Researcher: An aspartate flanked by two isoleucines marks the site on our target, a cytoplasmic protein from Cytobacillus oceanisediminis. The binder is a 67-residue minibinder.

The target sequence is: MSSGGNAYVHQTKVRGTIDIGSGFKGEKADIKGMITTGGNLEAETLSLQGGFEVGGVLNAGTMDIGLRFSVNKAEEIVGGKIIIKKNPSIPFFSFGKGGRLEAKIIEGDDIYLENTKADAVRGHHVKIGPGCEIGIVEYSGTYEYKSESVVKANKKI

The starting binder is: DDAEFELNFRNAEGRELRIVFIFRGNNVTVVDRGADAAERFRKALQPSVVDGRPRLRISRIPPPAAQ

Modeller: All structures and binding outcomes here are computed predictions, and none comes from an experiment. The binder's first strand pairs with target His10 to Arg15, and its fifth runs past that aspartate, target Asp19. Each mutant is made from, and compared with, the best binder so far, the baseline.

Researcher: What about glutamate 6 to glutamine, phenylalanine 41 to serine and arginine 55 to asparagine? Binder Glu6 pairs with target Lys13, Arg55 rests against target Asp19, and Phe41 lies in a helix off the interface.

Modeller: That scores far below the baseline, with no reliable placement on the target. Losing Phe41 may weaken the binder's core, but the three effects cannot be separated.

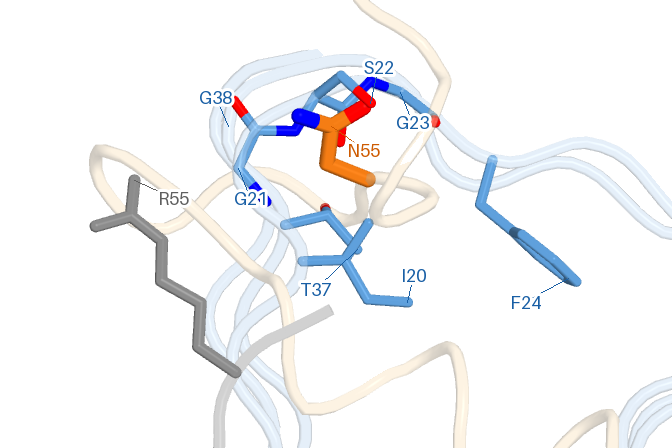
Arginine 55 to asparagine is overlaid on the baseline pose near target Ile20 and Gly21, with the old side chain gray, the new orange and the target blue. Here and below, any dashes link polar atoms that lie close in one sampled model; only those that persist from model to model count as bonds in the text.

Researcher: And leucine 7 to phenylalanine, asparagine 8 to threonine and proline 63 to aspartate? Leu7 touches target Val9, Thr12 and Phe24, Asn8 pairs with target His10 and Gln11, and loop residue Pro63 has no lasting contact.

Modeller: This scores above the baseline and takes its place. Phe7 meets target Val9, Thr12 and Ile18, Thr8 keeps the backbone pairing, and Asp63 grazes target Ala7. Binder Ile61 gains target Val9, though Phe5 and Phe23 give up some packing. The ring may fill the hydrophobic patch better, and threonine generally suits strands.

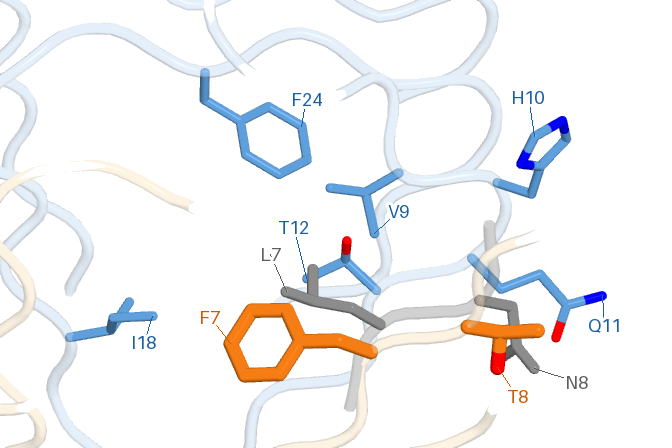
Leucine 7 to phenylalanine and asparagine 8 to threonine appear beside target Val9, Gln11 and Ile18.

Researcher: How does serine 59 to proline fare? This loop serine makes backbone hydrogen bonds with target Gly21 and Ser22.

Modeller: It is expected to hurt. Proline keeps those bonds, so the contacts do not explain the drop.

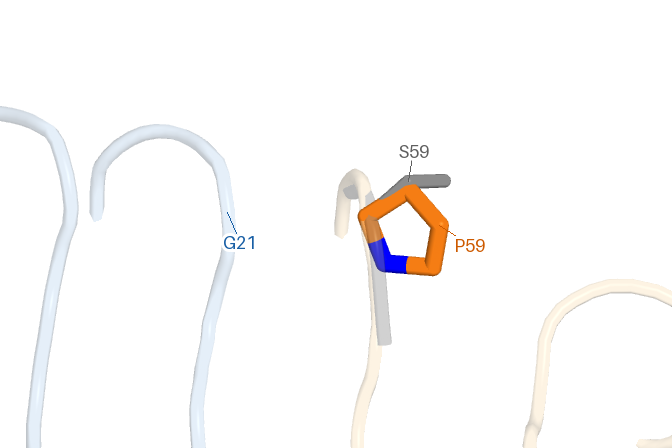
Serine 59 to proline appears beside target Gly21.

Researcher: Consider leucine 56 to phenylalanine. On the fifth strand, Leu56 pairs with target Thr17 and Asp19 and leans on Ile18 between them.

Modeller: The mutant scores far below the baseline and has no dependable pose. The ring is probably too bulky where the strands meet.

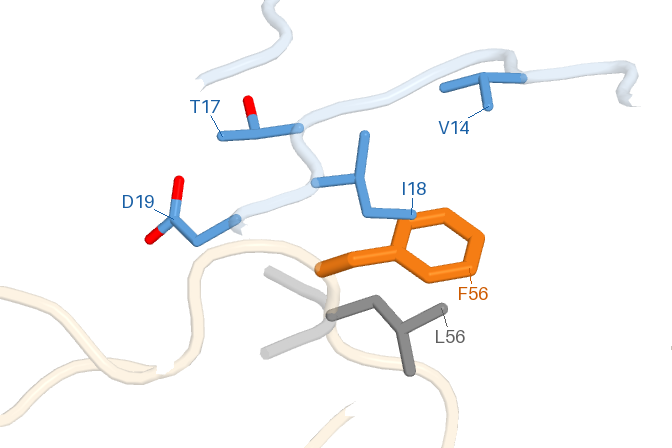
Leucine 56 to phenylalanine is overlaid on the baseline pose near target Thr17, Ile18 and Asp19.

Researcher: What of phenylalanine 9 to tryptophan, arginine 24 to glutamine and arginine 55 to aspartate? Phe9 touches target Val9, Arg55 meets target Thr17 and Asp19, and Arg24 is off the interface.

Modeller: They are expected to hurt badly, leaving the complex uncertain. Asp55 might repel target Asp19, or tryptophan might crowd its neighbours.

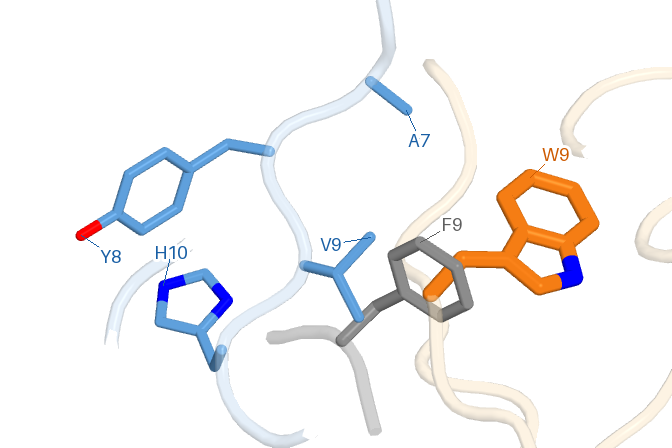
Phenylalanine 9 to tryptophan is overlaid on the baseline pose near target Tyr8 and Val9.

Researcher: Take phenylalanine 5 to tryptophan, arginine 57 to glutamine and isoleucine 58 to arginine. Phe5 covers target Val14 and Gly16 to Ile18. Arg57 forms a salt bridge with target Asp19, and Ile58 lies against target Ile20.

Modeller: This falls far below the baseline, without a trustworthy pose. Extra bulk, a lost charge pair and a charge facing hydrophobic surface could each contribute.

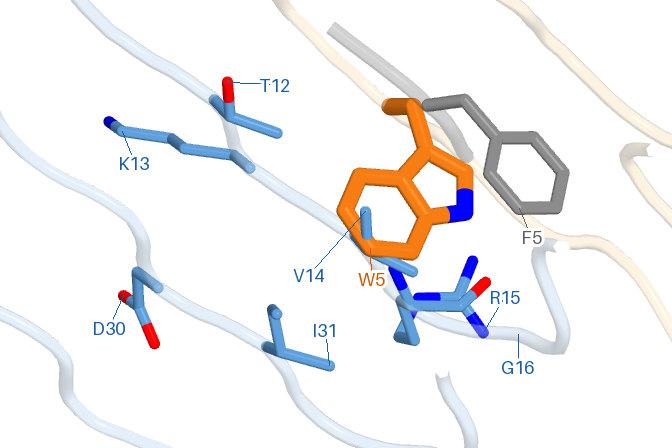
Phenylalanine 5 to tryptophan is overlaid on the baseline pose near target Val14 and Gly16.

Researcher: And isoleucine 19 to leucine, serine 59 to aspartate and aspartate 63 to glutamate? Binder Ile19 is off the interface, Ser59 bonds to target Gly21 and Ser22, and Asp63 grazes target Ala7.

Modeller: The combination scores below the baseline. Leu19 stays out of contact, and Glu63 brushes target Ser3 and Gly4. Asp59 loses target Gly21 and Ile61 leaves target Val9, suggesting a less well seated loop.

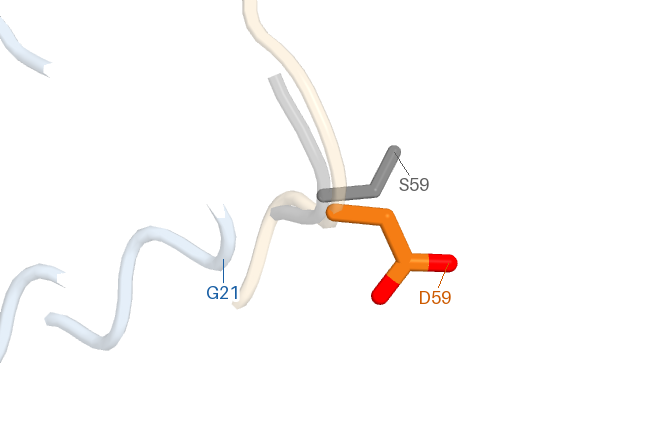
Serine 59 to aspartate appears beside target Gly21.

Researcher: What happens with glutamate 6 to lysine, isoleucine 58 to phenylalanine and arginine 60 to tyrosine? The old residues touch target Lys13, Ile20 and Ser22, respectively.

Modeller: They are expected to hurt greatly, and no reliable arrangement emerges. Lys6 may repel target Lys13, and Phe58 may not fit.

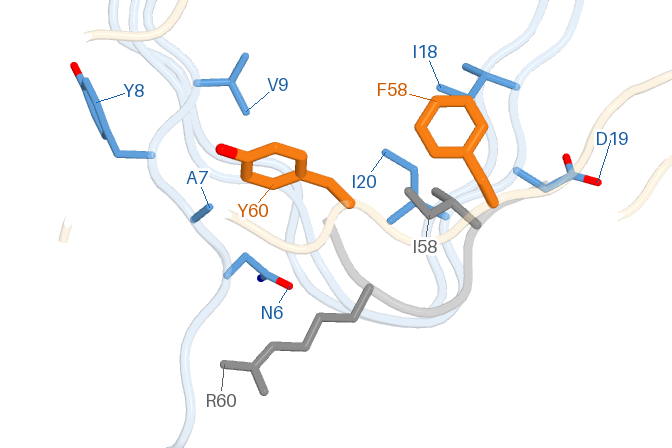
Isoleucine 58 to phenylalanine and arginine 60 to tyrosine are overlaid on the baseline pose near target Val9 and Ile20.

Researcher: Consider phenylalanine 21 to tyrosine, leucine 45 to alanine and serine 59 to proline. Of these, only Ser59 steadily contacts the target, at its Gly21 and Ser22.

Modeller: Together they are expected to help, and all three enter the baseline. Pro59 still pairs with both partners, while Ile58 loses its packing against target Ile20. Since proline alone hurts, Tyr21 on the second strand or Ala45 in a loop probably compensates through the fold, as neither gains a target contact.

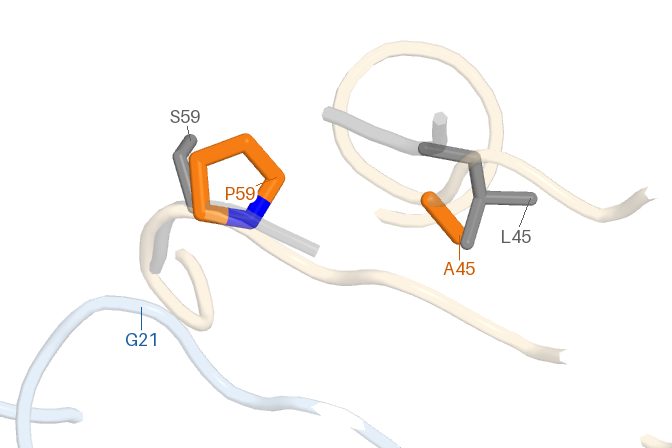
Serine 59 to proline and leucine 45 to alanine are shown with target Gly21.

Researcher: What about threonine 8 to asparagine, isoleucine 61 to phenylalanine and aspartate 63 to alanine? Thr8 pairs with target His10 and Gln11, Ile61 touches target Val9, Ile20 and Phe24, and Asp63 grazes target Ala7.

Modeller: That scores below the baseline. Asn8 and Phe61 keep their partners and add hydrogen bonds, while Ala63 loses contact. Phe7 leaves target Val9 and Arg60 loses its bond to target Gly5, which may outweigh the gains.

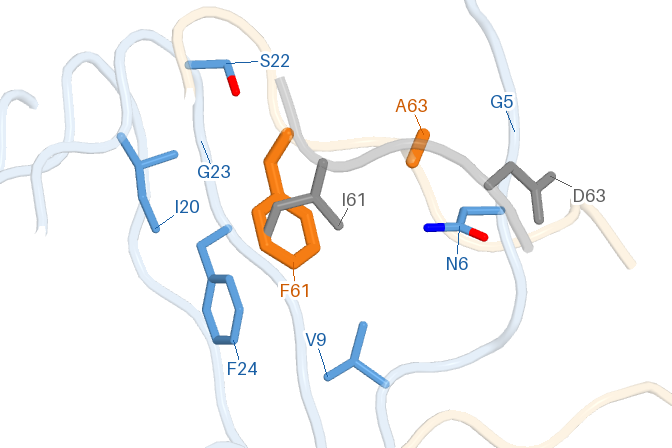
Isoleucine 61 to phenylalanine and aspartate 63 to alanine appear near target Val9, Ile20 and Phe24.

Researcher: And phenylalanine 5 to leucine, phenylalanine 7 to alanine and phenylalanine 9 to histidine? These rings cover a patch including target Val9, Thr12, Val14 and Ile18.

Modeller: The mutant scores far below the baseline and cannot be placed with confidence. It probably sheds too much hydrophobic surface.

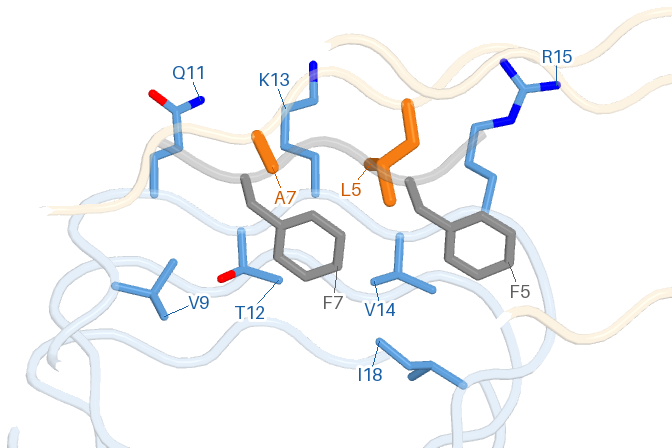
Phenylalanine 5 to leucine and phenylalanine 7 to alanine are overlaid on the baseline pose near target Val9, Val14 and Ile18.

Researcher: Take glutamate 4 to aspartate, proline 54 to glutamate and proline 62 to leucine. Glu4 pairs with target Arg15, and the prolines skim target Thr17 and Ala7, respectively.

Modeller: These replacements are expected to hurt. Asp4 and Leu62 keep their contacts, and Glu54 gains a backbone bond to target Thr17. However, Arg57 loses its salt bridge to target Asp19, a plausible cost.

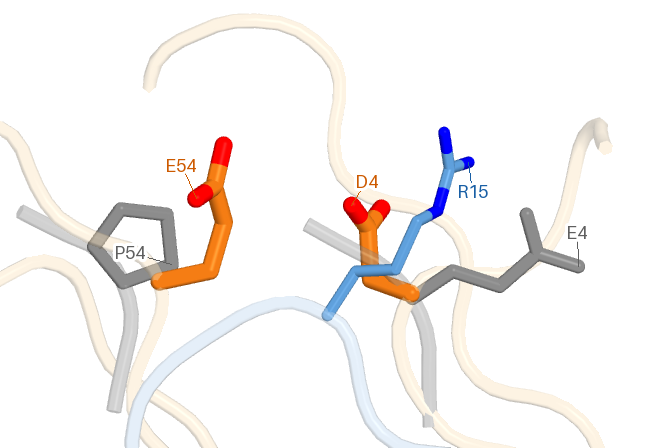
Glutamate 4 to aspartate and proline 54 to glutamate are shown with target Arg15.

Researcher: What if glutamate 4 to aspartate comes with proline 54 to isoleucine and proline 64 to leucine? Glu4 and Pro54 start with those same contacts, and Pro64 skims target Ala7.

Modeller: That scores far below the baseline, with no credible pose. The modest contacts involved do not explain so large a drop.

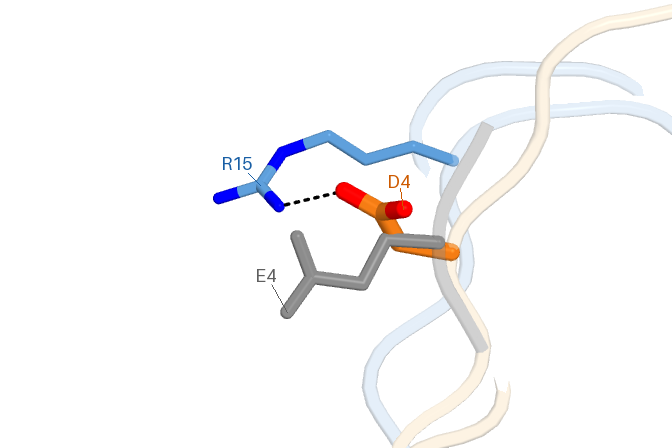
Glutamate 4 to aspartate appears beside target Arg15.

Researcher: And aspartate 63 to glycine alone? Asp63 only grazes target Ala7.

Modeller: It is expected to hurt. Gly63 brushes target Gly5 to Ala7, but Arg60 loses its bond to target Gly5. Glycine may loosen the loop.

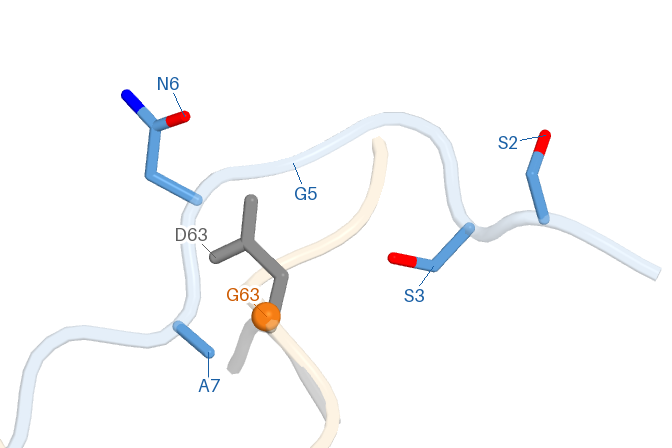
Aspartate 63 to glycine appears near target Gly5, Asn6 and Ala7.

Researcher: Consider phenylalanine 9 to asparagine, arginine 57 to tyrosine and arginine 60 to leucine. Phe9 touches target Val9, Arg57 bridges to target Asp19, and Arg60 contacts target Gly4, Gly5 and Ser22.

Modeller: This scores below the baseline. Asn9 still meets target Val9 and bonds to the neighbouring backbone. Tyr57 touches target Asp19 without a charge pair, and Leu60 merely brushes target Ser22. Losing the arginines' polar contacts may be the cost.

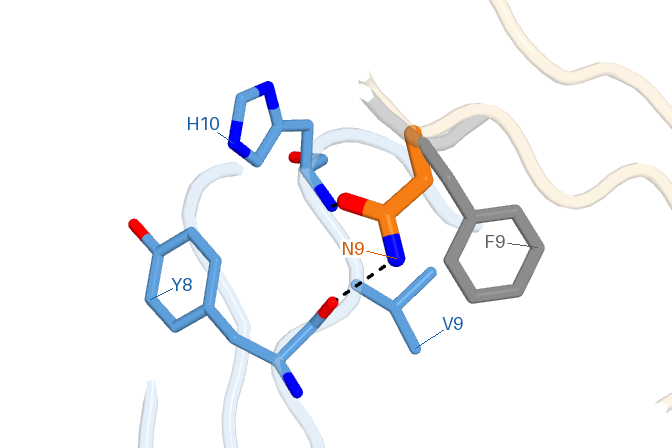
Phenylalanine 9 to asparagine appears beside target Tyr8, Val9 and His10.

Researcher: What of glutamate 6 to histidine, proline 54 to leucine and proline 64 to isoleucine? Glu6 pairs with target Lys13, and the prolines skim target Thr17 and Ala7.

Modeller: They are expected to hurt. Those contacts persist, and Arg55 even gains a salt bridge to target Asp19, so the interface offers no clear reason.

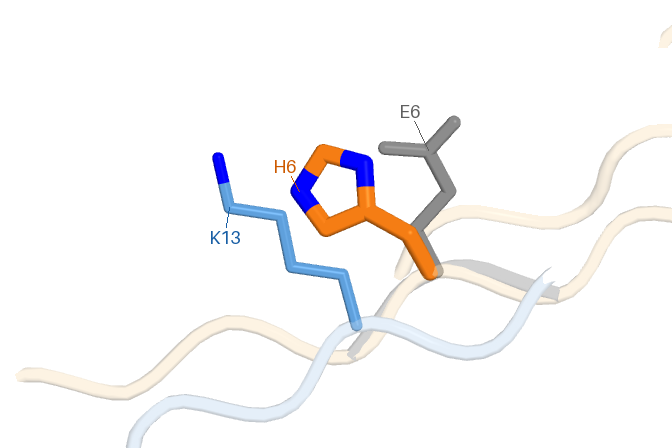
Glutamate 6 to histidine appears beside target Lys13.

Researcher: Take glutamate 6 to aspartate, phenylalanine 7 to glutamate and arginine 57 to glutamate. Glu6 pairs with target Lys13, Phe7 covers target Val9, Thr12 and Ile18, and Arg57 bridges to target Asp19.

Modeller: The mutant scores far below the baseline, and its pose shifts. Asp6 stays paired, Glu7 keeps only target Thr12, and Glu57 moves to target Gly21. Negative charge probably suits neither the hydrophobic patch nor target Asp19.

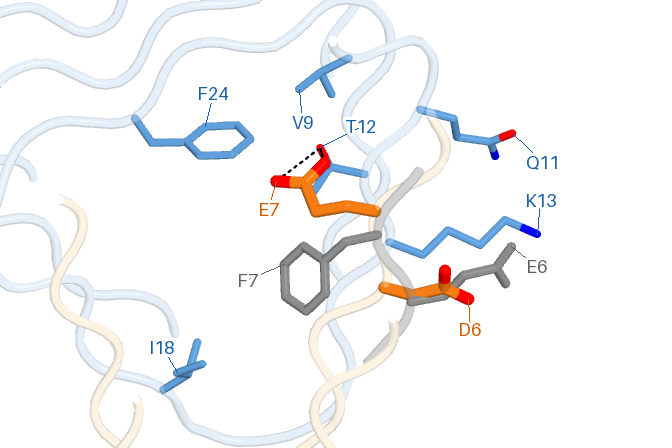
Phenylalanine 7 to glutamate and glutamate 6 to aspartate appear near target Thr12, Lys13 and Ile18.

Researcher: What about aspartate 2 to glycine, phenylalanine 5 to leucine and phenylalanine 9 to tyrosine? Loop residue Asp2 grazes target Arg15, Phe5 covers target Val14 and Gly16 to Ile18, and Phe9 touches target Val9.

Modeller: They are expected to hurt severely, and the binder's position becomes uncertain. Leucine may cover too little of the hydrophobic patch, or tyrosine's hydroxyl may fit poorly beside target Val9, but no mutant isolates either.

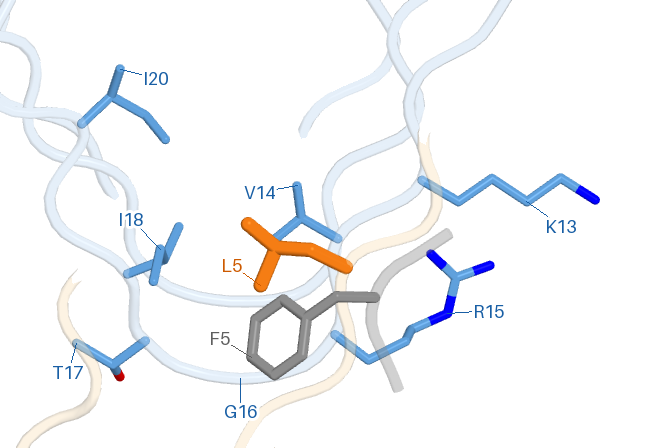
Phenylalanine 5 to leucine is overlaid on the baseline pose near target Val14, Gly16 and Ile18.

Researcher: And alanine 35 to glycine? This loop residue has no lasting target contact.

Modeller: It scores above the baseline and is kept. Gly35 remains off the interface, while Glu6 gains packing against target Lys13. Glycine may ease a turn, though the contacts say little about why.

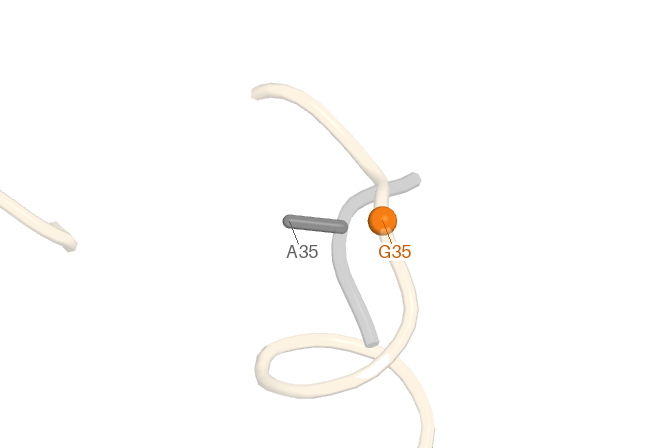
Alanine 35 to glycine is shown with no target residue nearby.

Researcher: Which design comes out best overall?

Modeller: That one, which scores far above the start and has a confidently predicted interface. It carries Phe7, Thr8, Tyr21, Gly35, Ala45, Pro59 and Asp63.

Its sequence is: DDAEFEFTFRNAEGRELRIVYIFRGNNVTVVDRGGDAAERFRKAAQPSVVDGRPRLRIPRIPDPAAQ

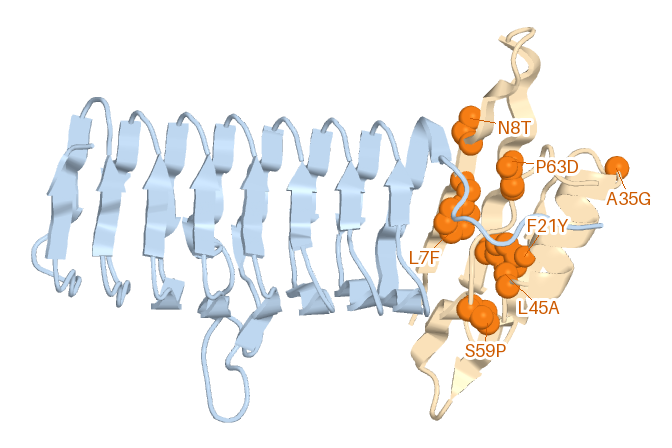
The whole complex shows the target in pale blue and the binder in pale orange, with changed side chains as orange spheres.

Researcher: What does this target want from a binder?

Modeller: The predictions favor backbone pairing on both sides of a hydrophobic patch. Binder positions 4, 6 and 8 pair along target His10 to Arg15, and positions 56, 58 and 59 along target Thr17 to Ser22. Between them, phenylalanines at 5, 7 and 9, with Leu56 and Ile61, cover target Val9, Val14, Ile18, Ile20 and Phe24. Arginine is favored at 57, opposite target Asp19, and at 60, beside the target's loops.

The predictions disfavor a ring at 56, glycine at 63, and proline at 59 without its accompanying replacements. Less certainly, because these come in combinations, they disfavor shrinking, enlarging or charging the three phenylalanines, putting bulk or charge at 58, and placing acidic side chains opposite target Asp19.